# Minibinder design against the exodeoxyribonuclease VII large subunit

The target was the exodeoxyribonuclease VII large subunit from an unclassified Pseudomonas, possibly a single domain of it.

Target sequence: MTAPDPIEQHLTLSAYLTQIQKAIRAAVPDSCWVVAELSDFKRRPNGHCYMDILESREGAEVAKARCTMFANVAGKVLGEWQQATGGLPQAGMNVLLKVRADFSPQ

Starting binder sequence: DDFGKYFKPLYKKGQKEITPEQEKAMREFLRKELSKDPDLSEEQIEEIIEVVIRVWKEAVKRGRPSQFVIVWAEDENQ

Computed backbone of the complex, before any changes:
């Protein structure tokens, strides 16, 4: 989504949120390796998975995020995970993830 | 694809500290796997390794599962 023409300038909610998404992608465009602890894992009926991750220091949570694993890759990822660990993702596991920052307009 | 790589060191029953051999093996594993990422400099790789080793040592001391899972999930839909 590009900015609207000046003469027709007004922002619908979707246009505004798209501008935010573009700003985030421009500012943090690269994937990044992140060390974190898994705090939750959810497998949805539609095949999407969510991984909540956190960082703790001295028993206190200092950061958290939600990672989305889309259905089209989830089967492969979980299969590799099961082969490597003998199970599915569980809270308390330490992970080293390569993630890309994003923002959803919806 | 080498997605979902995993390092599982052997532990003695009741072990509360990683051994120098375990640490060396983990460092070599991490360096090997992270070097596959062309976006990482050697300095960045070493920084990541130090963080992982620190977290690993703390987990072992607490008796928690001493497993690390490396996930290179390039989600083409994101």
């Amino acid at each position: 989504m590009t900015a609207p023409d000046p003469i027709e300038q007004h922002l619908t909610l979707s246009a505004y949120l798209t501008q935010i998404q573009k700003a985030i992608r421009a500012a943090v465009p690269d994937s990044c390796w992140v060390v974190a602890e898994l705090s939750d894992f959810k497998r949805r009926p539609n095949g999407h998975c969510y991984m909540d991750i956190l960082e703790s220091r001295e028993g206190a949570e200092v950061a958290k995020a939600r990672c989305t694993m889309f259905a089209n890759v989830a089967g492969k990822v979980l299969g590799e995970w099961q082969q490597a660990t003998g199970g599915l993702p569980q809270a308390g596991m330490n992970v080293l993830l390569k993630v890309r920052a994003d923002f959803s307009p919806q | 694809d080498d997605f979902g790589k995993y390092f599982k060191p052997l532990y003695k029953k009741g072990q509360k500290e990683i051994t120098p051999e375990q640490e060396k093996a983990m460092r070599e594993f991490l360096r090997k796997e992270l070097s596959k990422d062309p976006d990482l400099s050697e300095e960045q790789i070493e920084e990541i390794i130090e963080v992982v080793i620190r977290v690993w040592k703390e987990a072992v001391k607490r008796g928690r599962p001493s497993q690390f899972v490396i996930v290179w999930a390039e989600d083409e839909n994101q």

All structures and binding outcomes described here were computed predictions, and none was measured in an experiment.

## The binder's second strand and its flanking loops

The first mutant changed the binder's F to Y at position 68, in its second strand, and A to Y at position 73, in the following loop. F68 had rested against target N94, while A73 had grazed target K98. Predicted binding was essentially unchanged, and the starting design remained the baseline. Y68 kept the same partner and Y73 reached target V73, a new contact that brought no evident benefit.

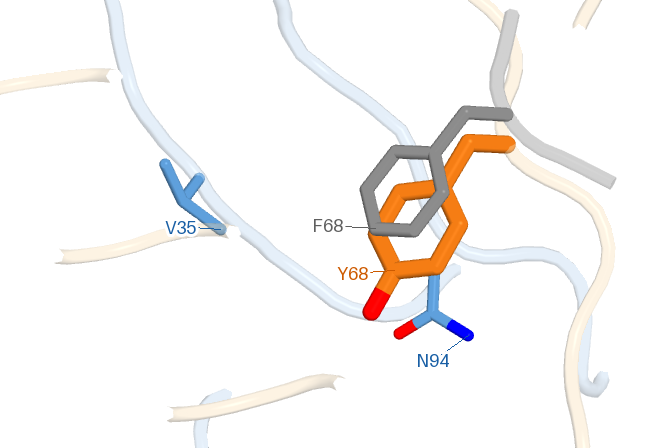
F to Y at position 68, with the old side chain in gray, the new one in orange and target V35 and N94 in blue. The close-ups each come from a single predicted structure, whose polar contacts are dashed; only those that persist from model to model count as bonds in the text.

Next came Q to I at position 67 and E to Q at position 74, on either side of that strand. Q67 had brushed target T85, M93 and N94, and E74 had lacked a steady partner. The mutant ranked level with the baseline and was set aside. I67 lightly touched target N94, and Q74 target R100. The binder shifted, losing backbone hydrogen bonds to target N94 and L96 and the packing of its W72 on target W33. The contacts did not explain why the ranking held.

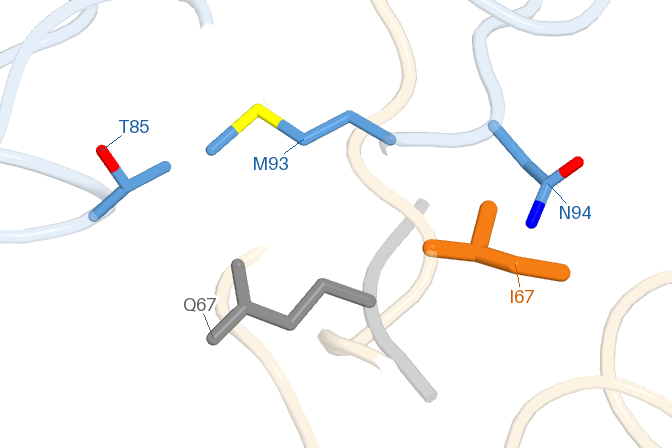
Q to I at position 67, beside target T85, M93 and N94.

## The edges of the interface

Y to Q at position 6, in the first strand, was paired with A to K at position 59, in the second helix. Y6 had covered target A84 and T85, and A59 had skimmed target N94. The modelled interaction stayed about as strong, and neither substitution was kept. In a shifted pose, Q6 retained only target A84, K59 formed a salt bridge with target E37, and binder E58 hydrogen-bonded to the backbone of target E58. The polar gains may have offset the loss of the ring.

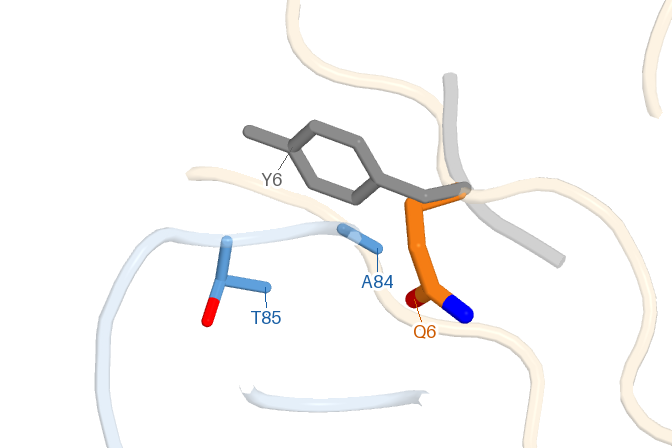
Y to Q at position 6, with target A84 and T85.

Another mutant carried L to V at position 34, in the first helix, and N to I at position 77, near the C-terminus. L34 had leaned on target W33, and N77 had hydrogen-bonded to target N72. By the score it matched the baseline, which stayed in place. The pose moved, leaving V34 just touching target W33 and L96, and I77 just touching target R100. A shorter aliphatic residue at position 34 thus seemed tolerable.

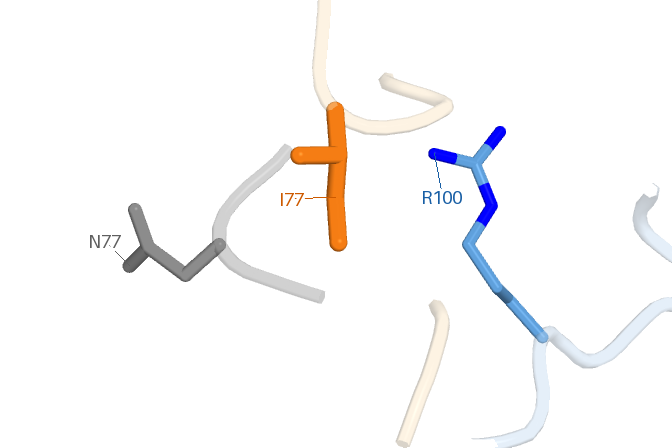
N to I at position 77 near target R100, with the old binder laid onto the new pose.

At the N-terminus, D to S at position 1 and F to H at position 3 replaced two residues with no lasting target contact. Predicted binding hardly moved, and both substitutions were dropped. S1 grazed target K76 and H3 found no partner, so this end probably still contributed little.

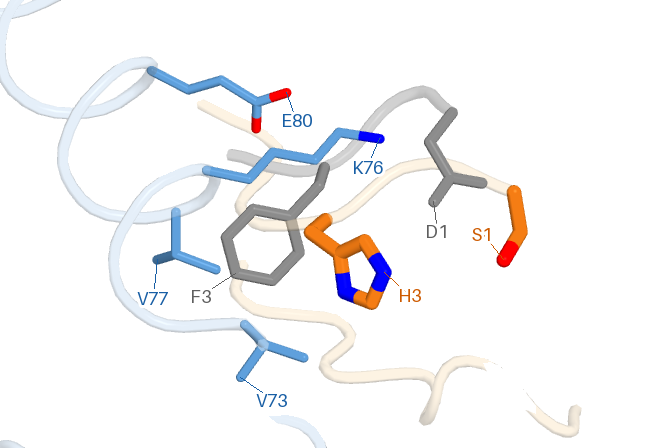
F to H at position 3 and D to S at position 1, with target V73, K76, V77 and E80.

## The strand pairing and the patch around target W33

F to L at position 3 was combined with V to F at position 69. F3 had no regular contact, whereas V69 had packed against target W81 and made backbone hydrogen bonds with target N94 and L96. The result was a tie that left the baseline as it was. L3 brushed target E80, and F69 lay against target E80 and W81 but lost the bond to N94. Binder V52, V71 and E76 gained contacts with target V35, V77 and R100, respectively. The larger ring apparently traded some strand pairing for packing.

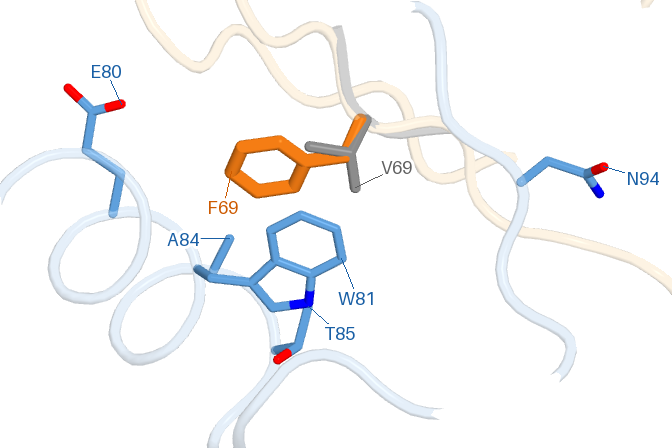
V to F at position 69, among target E80, W81, A84, T85 and N94.

Four substitutions followed together: F to L at position 3, D to L at position 37, L to I at position 40 and V to A at position 71. F3 had been unengaged. In the loop between the helices, D37 had a hydrogen bond to target W33 and a salt bridge to target K98, and L40 also touched W33. V71 had packed against target W81 and L97 while its backbone paired with target L96 and K98. The mutant ranked worse and was rejected. No reliable pose emerged. Losing the aspartate's polar bonds or the valine's bulk could have been responsible, but neither was isolated.

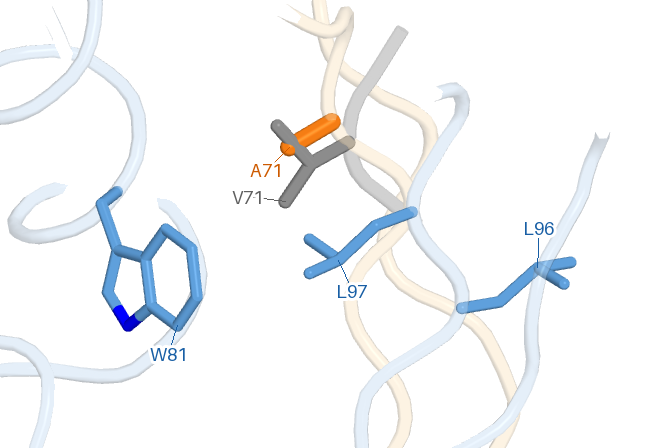
V to A at position 71, with target W81, L96 and L97.

L to V at position 34 returned alongside I to T at position 48, in the second helix. Both original residues had touched target W33, and I48 also met target L96. Predicted binding was weaker, so the baseline stood. The binder could not be placed with confidence. Because V34 had been tolerated earlier, suspicion fell on the small, polar threonine in a hydrophobic patch, perhaps aggravated by trimming both side chains at once.

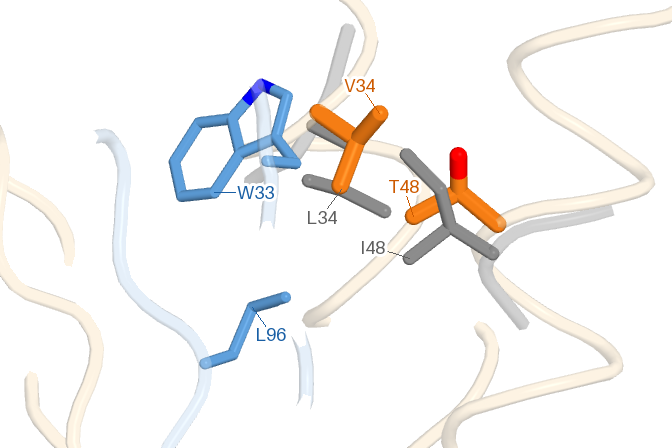
I to T at position 48 and L to V at position 34, beside target W33 and L96.

The next pair was L to M at position 40 and F to H at position 68, where the old residues had contacted target W33 and N94, respectively. It ranked about the same and was not adopted. Both replacements kept those partners, and binder V52 picked up target V35. Flexible, hydrophobic methionine plausibly stood in for leucine, and histidine still offered a flat ring.

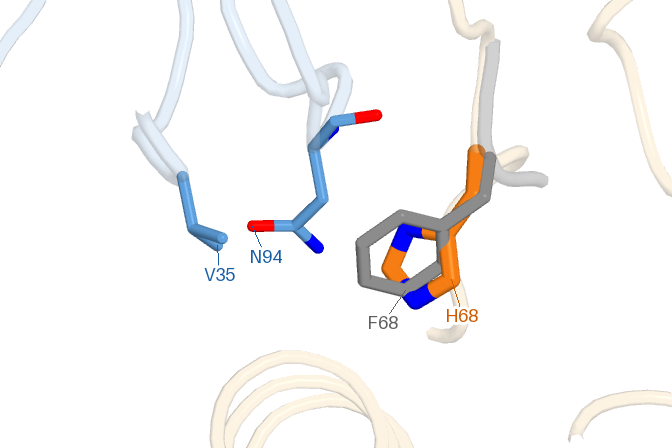
F to H at position 68, with target V35 and N94.

L to F at position 34 was then tried with R to K at position 64. L34 had sat against target W33, while the loop residue R64 had no consistent partner. This mutant was inferior by the score and was discarded. It gave no trustworthy pose to inspect. Since the lysine was a conservative change, crowding by the rigid phenyl ring near target W33 seemed the likelier cause.

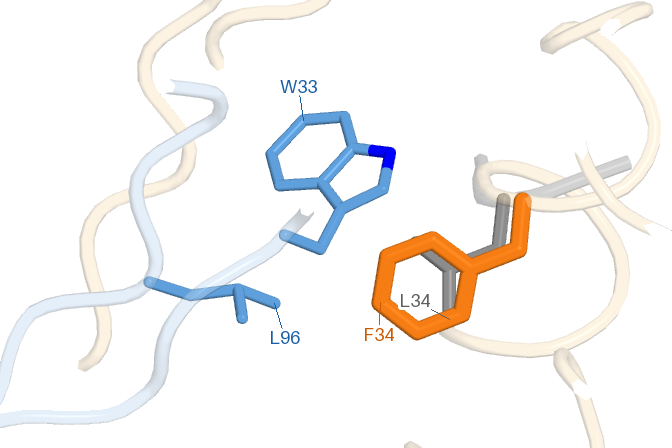
L to F at position 34, next to target W33 and L96.

A broader mutant combined L to R at position 34, V to A at position 51, Q to K at position 67 and V to I at position 69. L34 had packed against target W33, V51 against target V35 and the strand-pairing V69 against target W81, while Q67 had only skimmed the surface. The modelled interaction got far weaker, and nothing was carried forward. No dependable pose was found. A charge beside the hydrophobic face of target W33 was a plausible cause, although the four effects could not be separated.

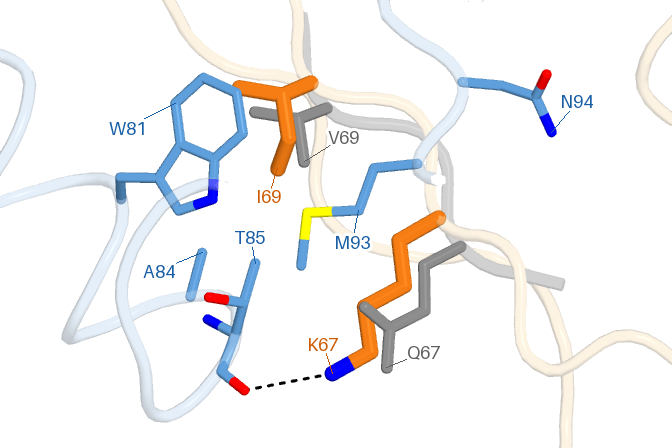
V to I at position 69 and Q to K at position 67, with target W81, A84, T85, M93 and N94.

## The target helix around E80 and the neighbouring strands

G to V at position 4, in the first strand, came with Q to S at position 67. G4 had made no steady contact, and Q67 had lightly touched target T85, M93 and N94. Predicted binding was stronger, and this mutant became the baseline. V4 nestled against target V77, E80 and W81, and the backbones of binder F3 and V4 both hydrogen-bonded to E80. Binder F3 also gained target K76, and binder N77 reached target D102. S67 merely grazed target N94. Valine may have filled space and steadied the strand better than flexible glycine, though it was not tested alone.

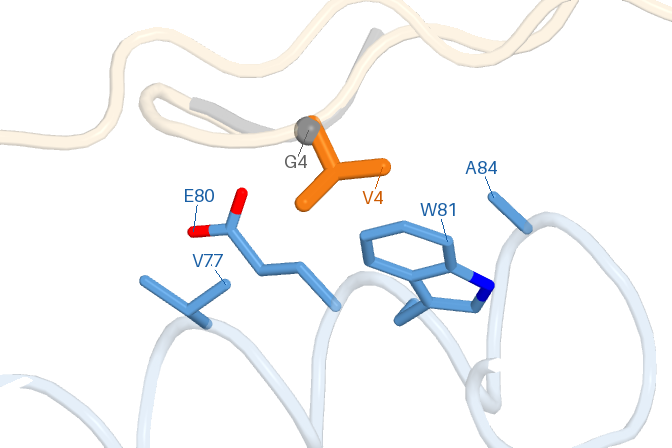
G to V at position 4, with target V77, E80, W81 and A84.

On that baseline, F to L at position 68 and E to R at position 76 replaced residues that had rested on target N94 and V99, respectively. The ranking was little changed, and neither was retained. L68 contacted target N94 and V95, while R76 brushed target F70. Binder V51 lost target V35 and binder N77 lost target D102, so small gains and losses may have cancelled.

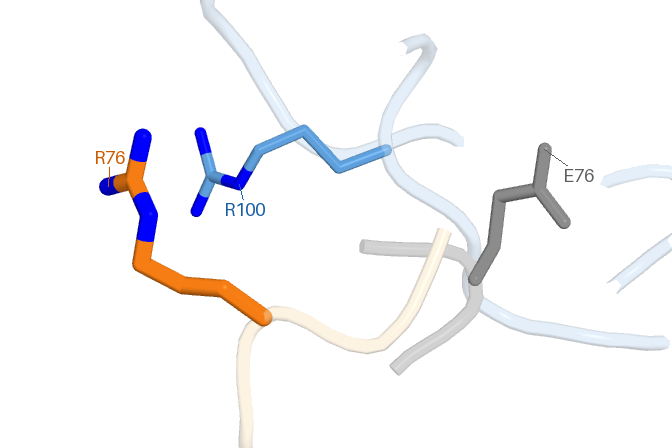
E to R at position 76 near target R100, with the old binder laid onto the new pose.

The following mutant had F to L at position 3, F to W at position 68, V to I at position 69 and W to R at position 72. F3 had by now settled on target K76, V77 and E80. F68 had touched target N94, V69 target W81, and W72 target W33 and K98. The mutant was superior by the score, and all four substitutions entered the baseline. W68 spread over target V35, N94 and V95, and I69 added target M93 while preserving the backbone pairing. L3 kept target K76 and E80, and R72 kept target W33. Binder E76 gained target F70 as binder N77 left target D102. Fuller packing along an intact strand was a reasonable explanation, but the credit belonged to the group.

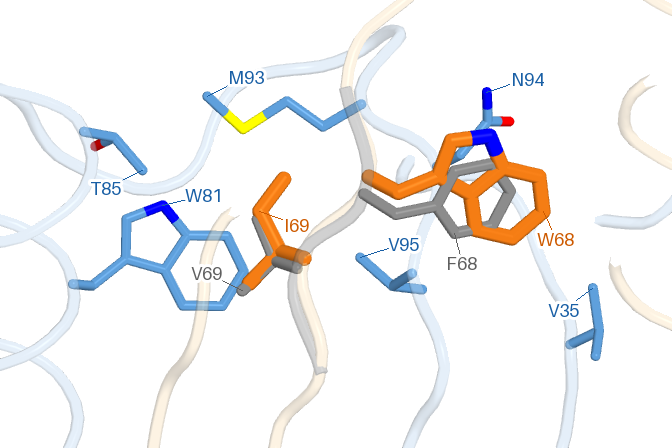
V to I at position 69 and F to W at position 68, with target V35, W81, T85, M93, N94 and V95.

L to N at position 34 and R to I at position 72 then altered two residues that both lay against target W33. The mutant ranked far worse and was abandoned. Its placement was too uncertain to yield contacts. A polar asparagine probably could not replace leucine's packing, in line with the earlier variants at position 34, although I72 may have contributed.

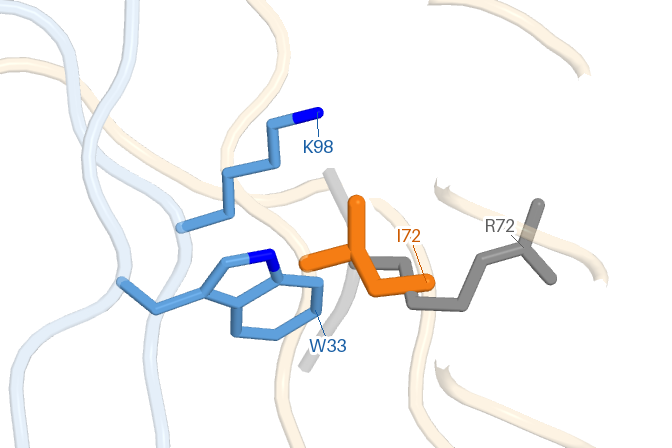
R to I at position 72, beside target W33 and K98.

## The binder's second helix and N-terminus

A to R at position 59 accompanied I to V at position 70. A59 had no stable contact in this baseline, and I70 had packed from the second strand against target W33 and L96. Predicted binding was comparable, so the baseline was unchanged. V70 kept both partners, suggesting that a smaller branched residue sufficed. R59 reached target E37 and hydrogen-bonded to target N94, which also exchanged a bond with binder S66 for one with the backbone of binder S67, all without evident gain.

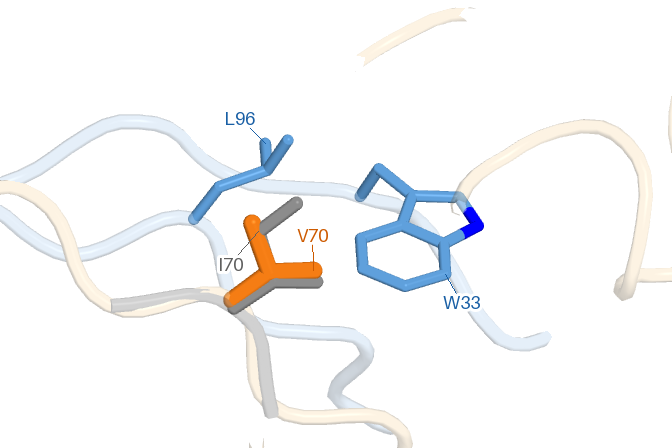
I to V at position 70, with target W33 and L96.

D to N at position 1 was joined by V to A at position 51. D1 had held its negative charge close to target E80, and V51 had rested on target V35. The modelled interaction got stronger, making this the new baseline. N1 packed against target E80 and hydrogen-bonded to its backbone. A51 scarcely reached target V35, but binder V52 took up that contact, while binder E76 lost target F70. Relief of charge repulsion was a likely reason, though repacking of the helix could also have helped.

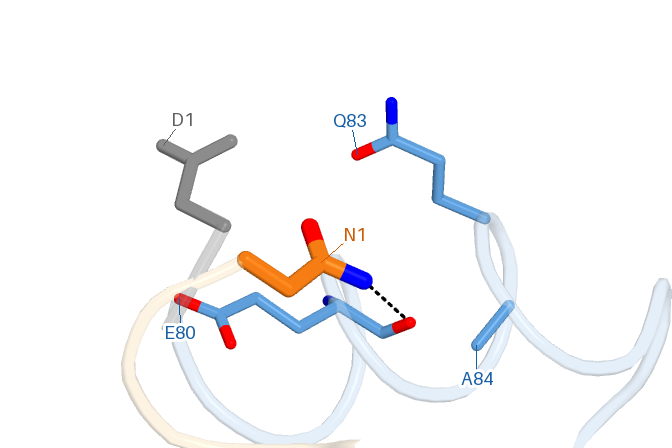
D to N at position 1, with target E80, Q83 and A84.

Another set comprised L to G at position 30, V to P at position 52, V to M at position 55 and R to H at position 64. L30 had grazed target L96, V52 had covered target V35 and L96, V55 had also touched V35, and R64 had formed a salt bridge with target E37. Predicted binding was far weaker, and the set was rejected. P52 and M55 still met target V35, and binder L34 gained target L96, but G30 and H64 had no steady partners. Binder E58 also lost its hydrogen bond to target E58. Besides the missing polar bonds, glycine and proline may have destabilized the two helices.

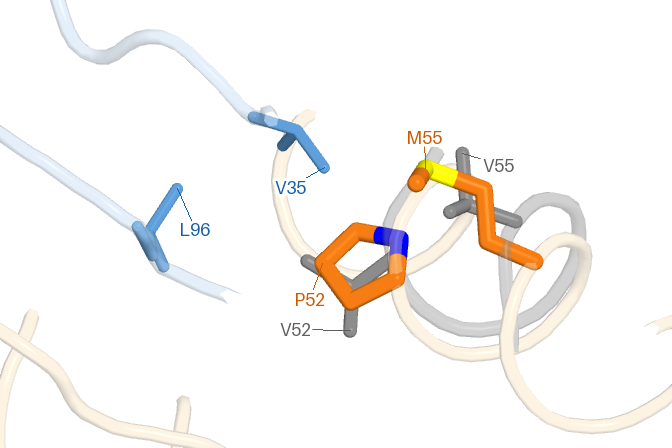
V to P at position 52 and V to M at position 55, with target V35 and L96.

N to D at position 1, L to F at position 3 and W to F at position 68 restored three starting residues, alongside R to K at position 62. N1 and L3 had both engaged target E80, W68 had spanned target V35, N94 and V95, and R62 had lain against target E58. The mutant ranked worse and was not kept. F3 preserved the leucine's contacts, but D1 lost the hydrogen bond, F68 lost target V35 and K62 only brushed target G59. The returning negative charge and reduced packing may each have played a part.

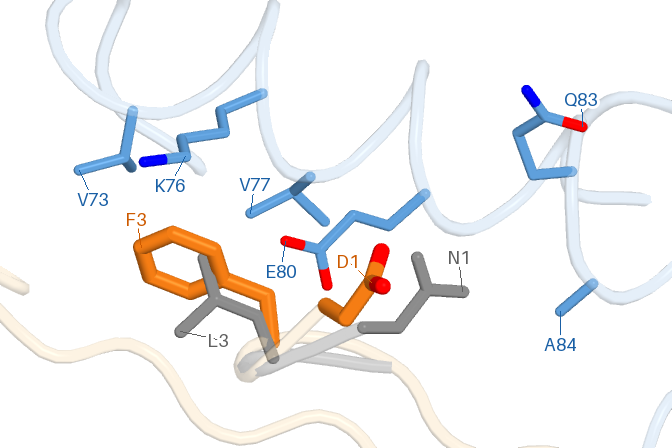
L to F at position 3 and N to D at position 1, with target V73, K76, V77, E80, Q83 and A84.

## The whole interface

The best design was the baseline carrying N1, L3, V4, A51, S67, W68, I69 and R72. It ranked far better than the start, and its interface was predicted with confidence.

Final binder sequence: NDLVKYFKPLYKKGQKEITPEQEKAMREFLRKELSKDPDLSEEQIEEIIEAVIRVWKEAVKRGRPSSWIIVRAEDENQ

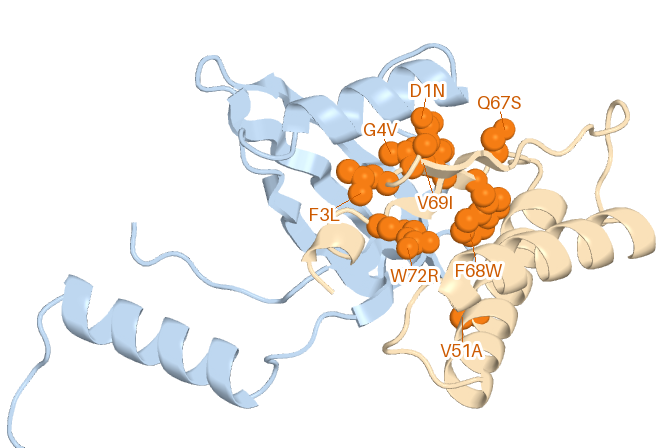
The final complex, with the target in pale blue, the binder in pale orange and side chains that differ from the start as orange spheres.

The predictions favored a binder strand whose positions 69 and 71 paired through the backbone with target N94, L96 and K98, while their branched hydrophobic side chains met target W81. Position 68 accepted several residues, but only tryptophan was seen packing on target V35 as well.

They also favored hydrophobic cover for target W33 and L96 from binder positions 34, 40, 48 and 70, with the acidic D37 and D39 facing target K98. Along the target helix, the preferred combination was a neutral polar residue at position 1, a hydrophobic one at position 3 and valine at position 4, with backbone hydrogen bonds to target E80. Binder V52 and V55 covered target V35, and binder R64 paired with target E37.

Extra contacts from positions 59 and 73 brought no predicted gain. The changes to avoid, all inferred from mutants with several substitutions, were polar, charged or aromatic residues at position 34, a polar residue at position 48, loss of D37 together with the bulk of V71, an acid at position 1, and glycine or proline within the helices.